Designing a nanobody against phosphocarrier protein HPr

The target is phosphocarrier protein HPr from Clostridia.

Target sequence: MTETINVANIDKVHKNPIAELVQTACQFESHIDISSEGKNINAKSLMGIMAFGLRDGMSVTISAEGNDADKAVETIKKFLIGE

Starting nanobody, numbered sequentially along the chain: QVQLVESGGGLVQPGGSLRLSCAASRSISDLNLVGWYRQAPGKERESVASHLLLGPIFYADSVKGRFTISRDNAKNTVYLQMNSLKPEDTAVYYCTTISMDGSTRSWGQGTQVTVSS

Folding the sequences together gives this model.
């Protein structure tokens, strides 16, 4: 399951977006990758997300593989677009 | 890869306290996340508390202020202190870890907590 989105309102709607994204990703069984600007990282890696450099307007591709992959991608997408 | 064994569950009256322990088979100081989940009969497993390495601690809203996660890296043990227990806290409690790179999750076998008057 794969989707590409533009990051929006990441600091406006999330108090600690890096930690919250990792915590959210860790809820899912599926393997979750996010990629942008030549970087590809495991969404469950705190160090990877810290180095990723999330910011509004950034085009990010979310991919997941596993039993809950569809739910995982939808949830991470909503997080990153500020919903 | 990491074997986890929970202990400390049991039967307790409402308002009581329990302390759960989770012994790990290898060092927990290198883990990206340690945490506790619970599953009541007929419900989905839900996150109770998690502690990110170098990051903040997260609690479910239903337990915030009552439960405290901690860890003792020297003993490779994760704890969950549960205070002011309510019947709705009745569940099997699972210890969980995620490896540093986020690629491997481990679960314990679970320990039953029952809160009943």
């Amino acid at each position: 399951m794969t989707e590409t989105i533009n990051v929006a309102n990441i600091d406006k709607v999330h108090k600690n977006p890096i930690a919250e994204l990792v915590q959210t990703a860790c809820q899912f069984e599926s393997h979750i990758d996010i990629s942008s600007e030549g970087k590809n990282i495991n969404a469950k890696s705190l160090m990877g997300i810290m180095a990723f450099g999330l910011r509004d307007g950034m085009s990010v591709t979310i991919s997941a593989e596993g039993n809950d992959a569809d739910k995982a991608v939808e949830t991470i997408k909503k997080f990153l677009i500020g919903e | 890869q990491v074997q986890l064994v929970e202990s400390g569950g049991g039967l307790v009256q409402p308002g009581g306290s329990l302390r759960l322990s989770c012994a790990a088979s290898r060092s927990i100081s290198d883990l990206n996340l340690v945490g506790w989940y619970r599953q009541a009969p007929g419900k989905e497993r839900e996150s109770v508390a998690s502690h990110l390495l170098l990051g903040p601690i997260f609690y479910a809203d239903s337990v915030k202020g009552r439960f405290t996660i901690s860890r003792d890296n020297a003993k490779n043990t994760v704890y969950l202190q549960m205070n002011s227990l309510k019947p709705e806290d009745t569940a099997v409690y699972y210890c969980t870890t995620i490896s540093m790179d986020g690629s491997t999750r481990s679960w314990g076998q679970g320990t039953q907590v029952t809160v009943s008057s």

All structures and binding outcomes here come from computation, and none has been measured.

Q: What happens when the starting nanobody takes G to M at position 55 and P to R at position 56, in CDR2, along with I to F at position 98, in CDR3?

A: Predicted affinity decreases. Neither version can be placed reliably on the target, so no contacts explain the result. The starting design remains the parent sequence, on which the next mutant is built.

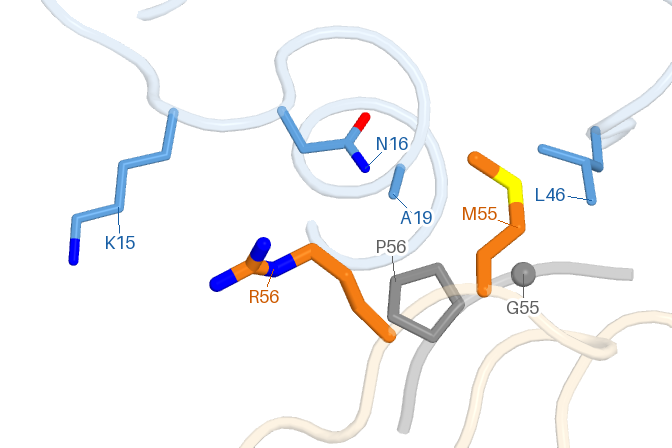
G to M at position 55 and P to R at position 56 near target K15, N16, A19 and L46, with old side chains gray, new ones orange and target residues blue. Each close-up shows one of several predicted models, with close polar atoms joined by dashes; the discussion ignores those that don't recur across predictions.

Q: What about G to S at position 102, in CDR3?

A: This mutant is a poorer predicted binder and is set aside. Serine restricts the backbone more than glycine does, but with the binding geometry still uncertain, the cause remains open.

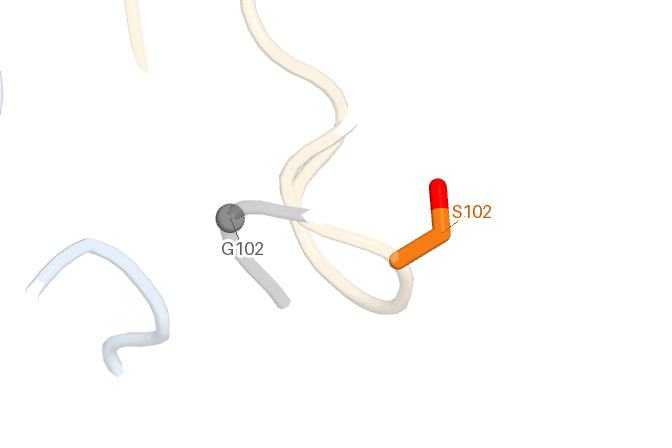
G to S at position 102, with the old binder laid onto the new pose and no target residue near enough to draw.

Q: How does M to E at position 100, also in CDR3, fare?

A: Computed binding goes up, and the mutant becomes the parent sequence. The nanobody now has a credible placement, with its E100 just grazing target S45. Replacing a greasy side chain with a charged one may suit a largely exposed position, though so light a contact hardly explains the gain.

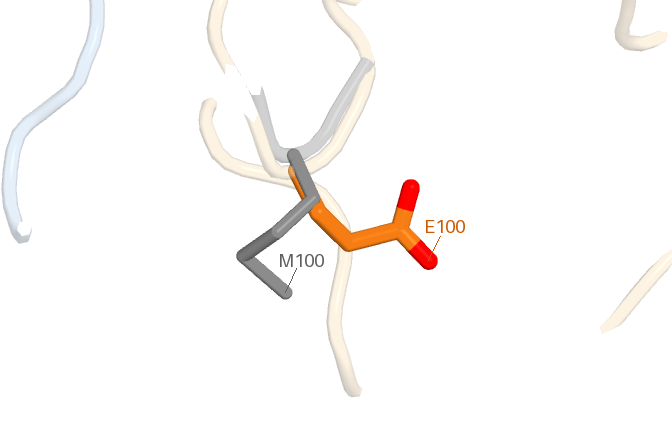
M to E at position 100, with no target residue near enough to draw.

Q: What follows from F to A at position 58, in CDR2?

A: The mutation is computed to be highly unfavorable. In the parent sequence, the F58 ring lies against A19, E20 and Q23 on a target helix. Alanine's methyl group probably cannot cover that surface, and the mutant has no dependable placement. F58 stays.

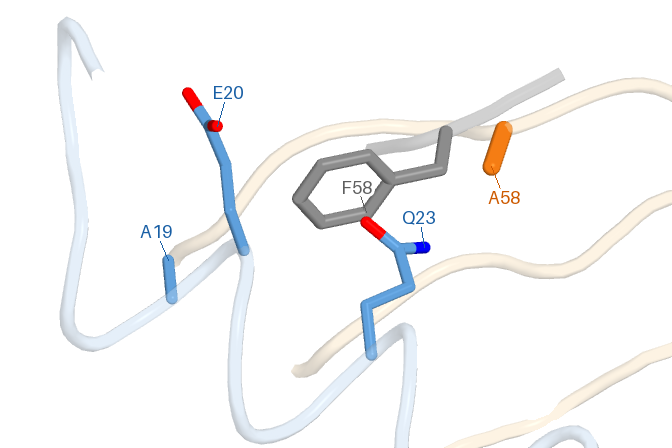
F to A at position 58, beside target A19, E20 and Q23.

Q: Suppose we combine D to G at position 30 and N to S at position 32, in CDR1, with I to L at position 57, in CDR2?

A: Predicted affinity increases greatly, and all three mutations join E100 in the parent sequence. Binder positions 30 and 57 make no lasting contact before or after. Binder S32 keeps the hydrogen bonds that N32 makes to the backbone of target K44 and L46, but gives up the packing against S45. Elsewhere, binder L53 now rests on target L46, and the backbone of binder E100 hydrogen bonds to target S45. The shorter serine may let the loops settle closer, but no single mutation can take the credit.

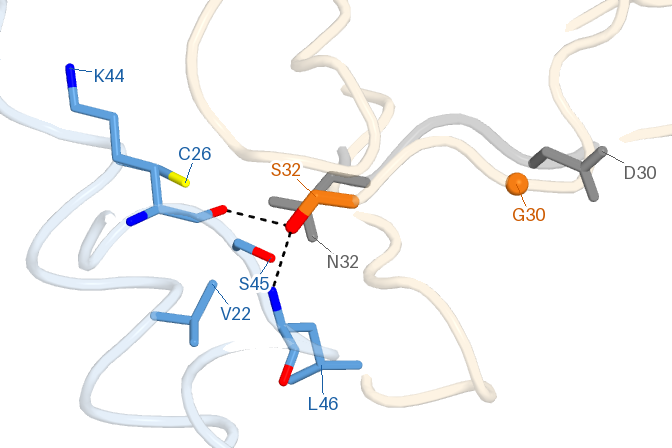
N to S at position 32 and D to G at position 30, with target V22, C26, K44, S45 and L46.

Q: What comes of L to I at position 54, in CDR2, with S to N at position 103 and R to K at position 105, in CDR3?

A: Computed binding goes down sharply, so the parent sequence stands. Binder L54 lies against target L46 and M50, whereas I54 reaches only M50. Binder R105 hydrogen bonds to the backbone of target C26, which K105 merely brushes. Binder L52 also loses target V22, and binder L53 loses target L46. In return, N103 turns a faint contact with target N42 into a hydrogen bond, and binder P56 meets target N16. The losses appear to outweigh these gains, though the mutations cannot be judged separately.

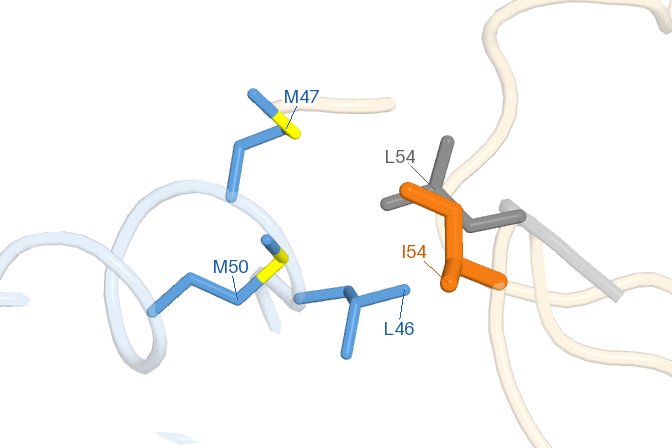
L to I at position 54, beside target L46, M47 and M50.

Q: What does S to L at position 32 do on its own?

A: It gives a far poorer predicted binder, and S32 is kept. Leucine has no hydroxyl to offer the backbone of target K44 and L46, and the nanobody's placement becomes uncertain. Since serine and asparagine both hydrogen bond there, this site seems to call for a compact polar side chain.

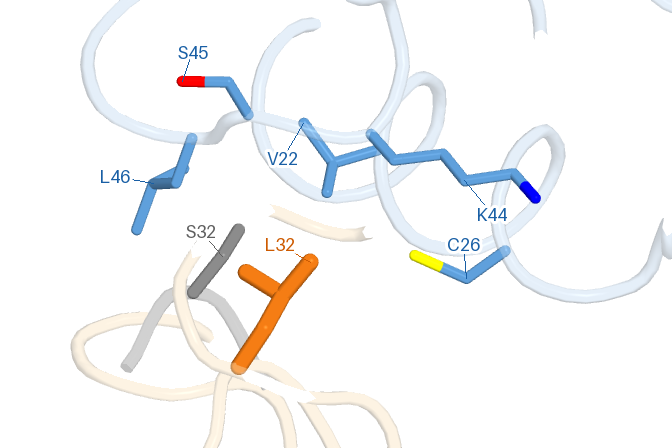
S to L at position 32, with target V22, C26, K44, S45 and L46.

Q: And F to Y at position 58?

A: Predicted affinity decreases steeply, and the parent sequence is unchanged. Binder F58 covers target A19, E20 and Q23, while Y58 holds on to Q23 alone. Tyrosine adds only a hydroxyl, but that group needs room and a polar partner, and it may push the ring out of position. Being aromatic is apparently not enough.

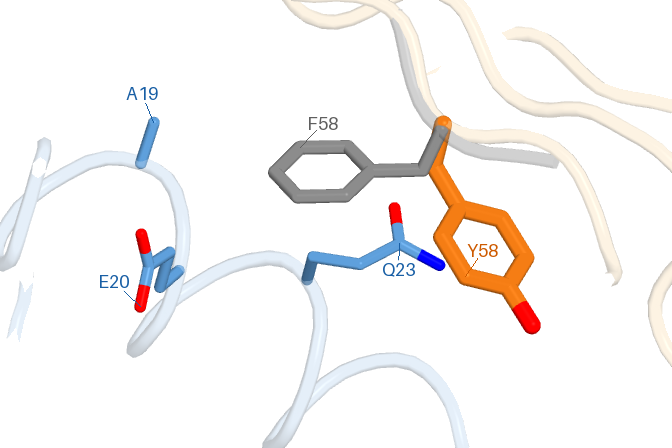
F to Y at position 58, beside target A19, E20 and Q23.

Q: How about L to W at position 54, F to H at position 58 and G to L at position 102?

A: The combination is computed to be strongly unfavorable and is dropped. It yields no trustworthy complex, so we can only reason from the parent sequence. Tryptophan may crowd target L46 and M50, histidine brings a smaller, more polar ring to the helix, and leucine adds bulk where the backbone of binder G102 hydrogen bonds to target N42. Any of these could contribute.

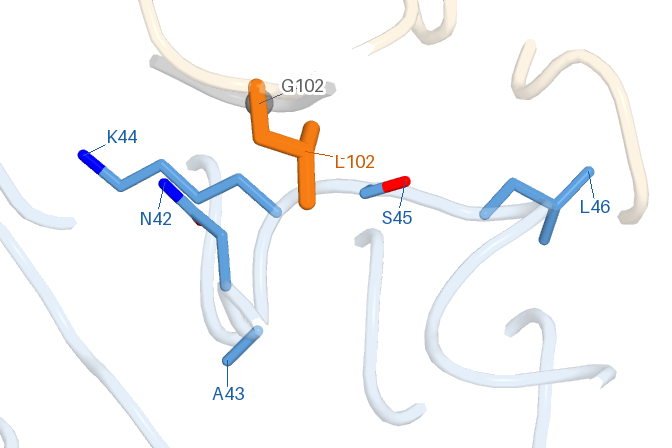
G to L at position 102, with the mutant laid onto the earlier design's pose near target N42, A43, K44, S45 and L46.

Q: What if CDR3 takes I to M at position 98, D to H at position 101 and G to L at position 102?

A: This is a much poorer predicted binder, and none of it is retained. In the parent sequence, I98 sits against target C26, D101 skims target N42 and S45, and G102 bonds to target N42. The mutant cannot be positioned with confidence. Its loop may be reshaped, but we cannot tell by which mutation.

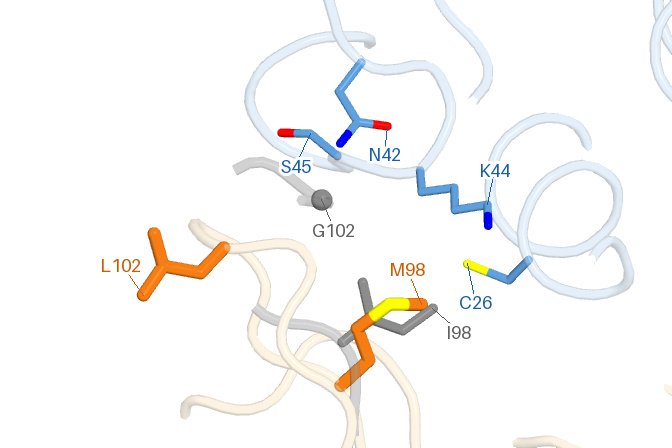
I to M at position 98 and G to L at position 102, with target C26, N42, K44 and S45.

Q: Where do F to L at position 58, G to N at position 102 and R to W at position 105 lead?

A: Computed binding goes far down, leaving the parent sequence in place. No reliable arrangement emerges. The mutant removes the ring on the target helix, the glycine beside target N42 and the arginine that bonds to the backbone of target C26, so several explanations are plausible at once.

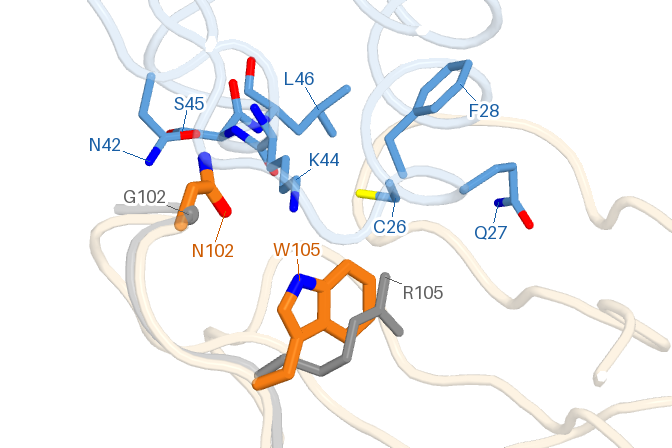
R to W at position 105 and G to N at position 102, with the mutant laid onto the earlier design's pose near target C26, Q27, F28 and N42.

Q: What is the effect of I to T at position 98 alone?

A: Predicted affinity decreases by a large margin, and I98 stays. Both side chains lie against target C26, so the contacts do not explain the result. Threonine is branched like isoleucine but smaller and more polar, which could matter for burial or for supporting the loop.

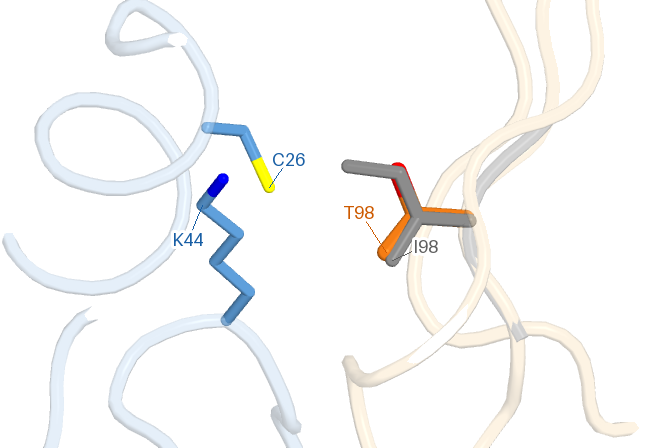
I to T at position 98, beside target C26 and K44.

Q: Now take L to I at position 53, F to V at position 58 and G to P at position 102. What do you expect?

A: The mutant is computed to be very unfavorable and is discarded. It has no well-defined position on the target. Isoleucine branches earlier than the binder L53 that fits against target L46 and M47, valine lacks the broad face of binder F58, and proline constrains the backbone that bonds to target N42. Their individual shares are unknown.

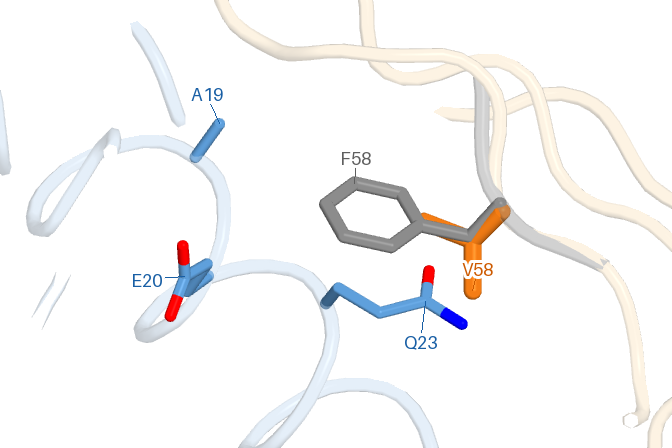
F to V at position 58, with the mutant laid onto the earlier design's pose beside target A19, E20 and Q23.

Q: What happens with L to Y at position 33, in CDR1?

A: Computed binding goes down heavily, so L33 remains. Y33 preserves the contact with target C26 and adds a hydrogen bond to target Q27. Binder L31, L52 and P56 also pick up target M47, Q23 and E20, respectively. However, binder S32 loses its bonds to the backbone of target K44 and L46, and binder L53 leaves target L46. The larger ring seems to shift the nanobody, trading valuable contacts for less useful ones.

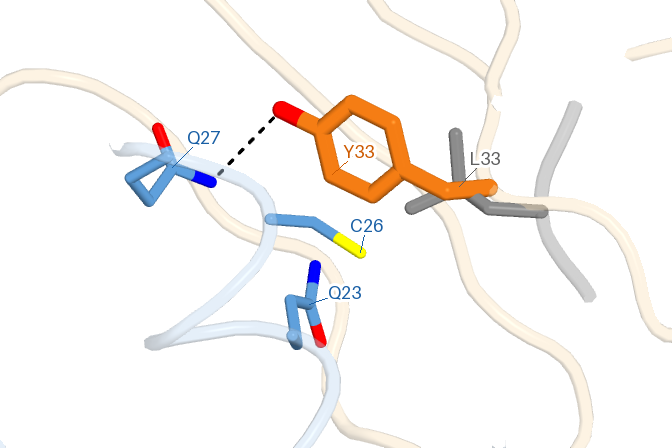
L to Y at position 33, beside target Q23, C26 and Q27.

Q: How does G to A at position 102 turn out?

A: It makes a far poorer predicted binder and is not carried forward. With just an added methyl group, the complex in which binder G102 bonds to target N42 is no longer predicted reliably. The loop may need glycine's small size or its unusual backbone angles, an inference consistent with the serine, leucine, asparagine and proline mutants.

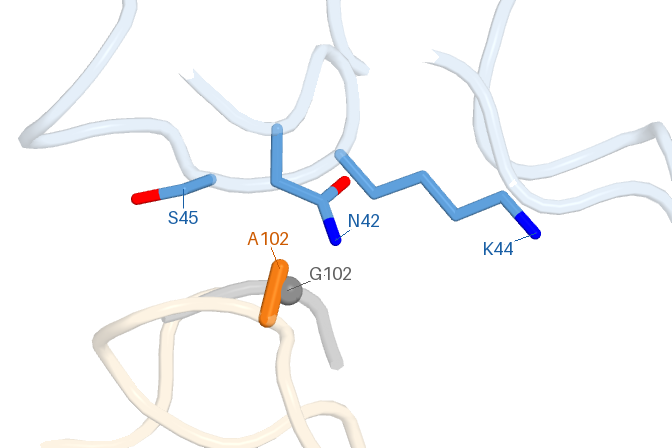
G to A at position 102, near target N42, K44 and S45.

Q: And next door, S to K at position 103?

A: Predicted affinity is essentially unchanged, and the parent sequence keeps S103. Either residue makes only glancing contact with target N42. The long, charged lysine can presumably extend into solvent.

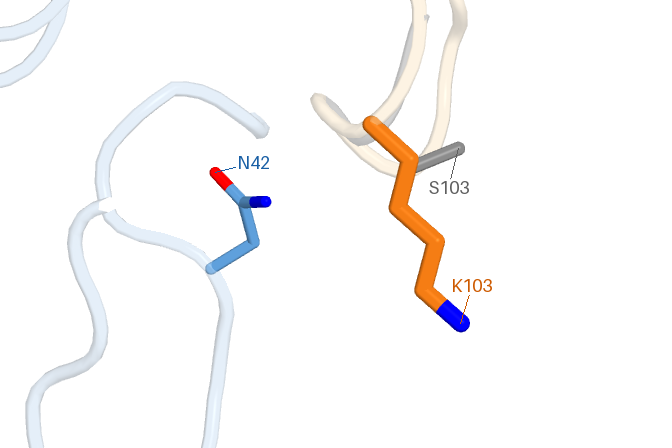
S to K at position 103, beside target N42.

Q: What if S to N at position 32 and E to M at position 100 restore the starting residues, alongside F to K at position 58?

A: Predicted affinity decreases greatly, and the parent sequence holds. The mutant has no convincing placement. Binder N32 has already shown that it can bond to target K44 and L46, so suspicion falls more naturally on losing the F58 ring, or on replacing E100, whose backbone bonds to target S45. This mutant cannot separate those possibilities.

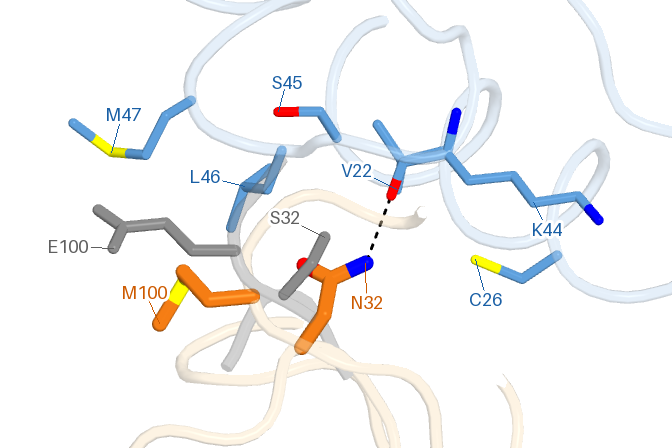
S to N at position 32 and E to M at position 100, with target V22, C26, K44, S45, L46 and M47.

Q: What does L to S at position 33 do?

A: Computed binding stays about level, and L33 is retained. S33 makes no persistent contact, and both it and binder I98 are now clear of target C26. Packing on that cysteine therefore looks dispensable here, which suggests that I98 matters for some other reason.

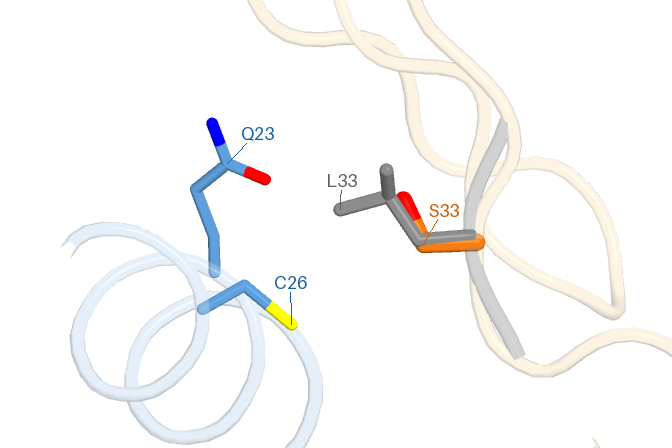
L to S at position 33, near target Q23 and C26.

The best design overall is a far better predicted binder than the start, with a confidently modelled interface. It carries D to G at position 30, N to S at position 32, I to L at position 57 and M to E at position 100.

Final sequence: QVQLVESGGGLVQPGGSLRLSCAASRSISGLSLVGWYRQAPGKERESVASHLLLGPLFYADSVKGRFTISRDNAKNTVYLQMNSLKPEDTAVYYCTTISEDGSTRSWGQGTQVTVSS

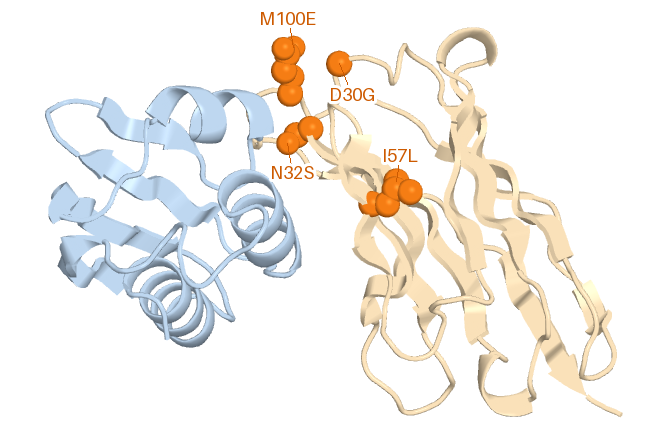
The whole final complex, with the target pale blue, the binder pale orange and the side chains that differ from the start as orange spheres.

The predictions favor a hydrophobic CDR2 against the target's helices. Binder F58 covers target A19, E20 and Q23, and neither alanine nor tyrosine can stand in for it. Binder L52 and P56 meet target A19, with L52 also on V22, while binder L53 and L54 share the greasy patch of target L46, M47 and M50. The case for leucine at positions 53 and 54 rests only on combined mutations.

Around this packing, the predictions favor hydrogen bonds: a small polar residue at binder position 32 for the backbone of target K44 and L46, and E100 and G102 presenting the CDR3 backbone to target S45 and N42. Binder R105 and framework Y37 bond to the backbone of target C26, binder Y37 and S47 to target Q27, and binder S50 to target Q23, although none of these is tested alone.

Isoleucine is preferred at binder position 98, while position 103 tolerates lysine and position 33 tolerates serine. The predictions argue against any side chain at position 102, a bulky hydrophobic one at position 32, and a large ring at position 33, where new contacts come at the expense of the hydrogen bonds to the target's backbone.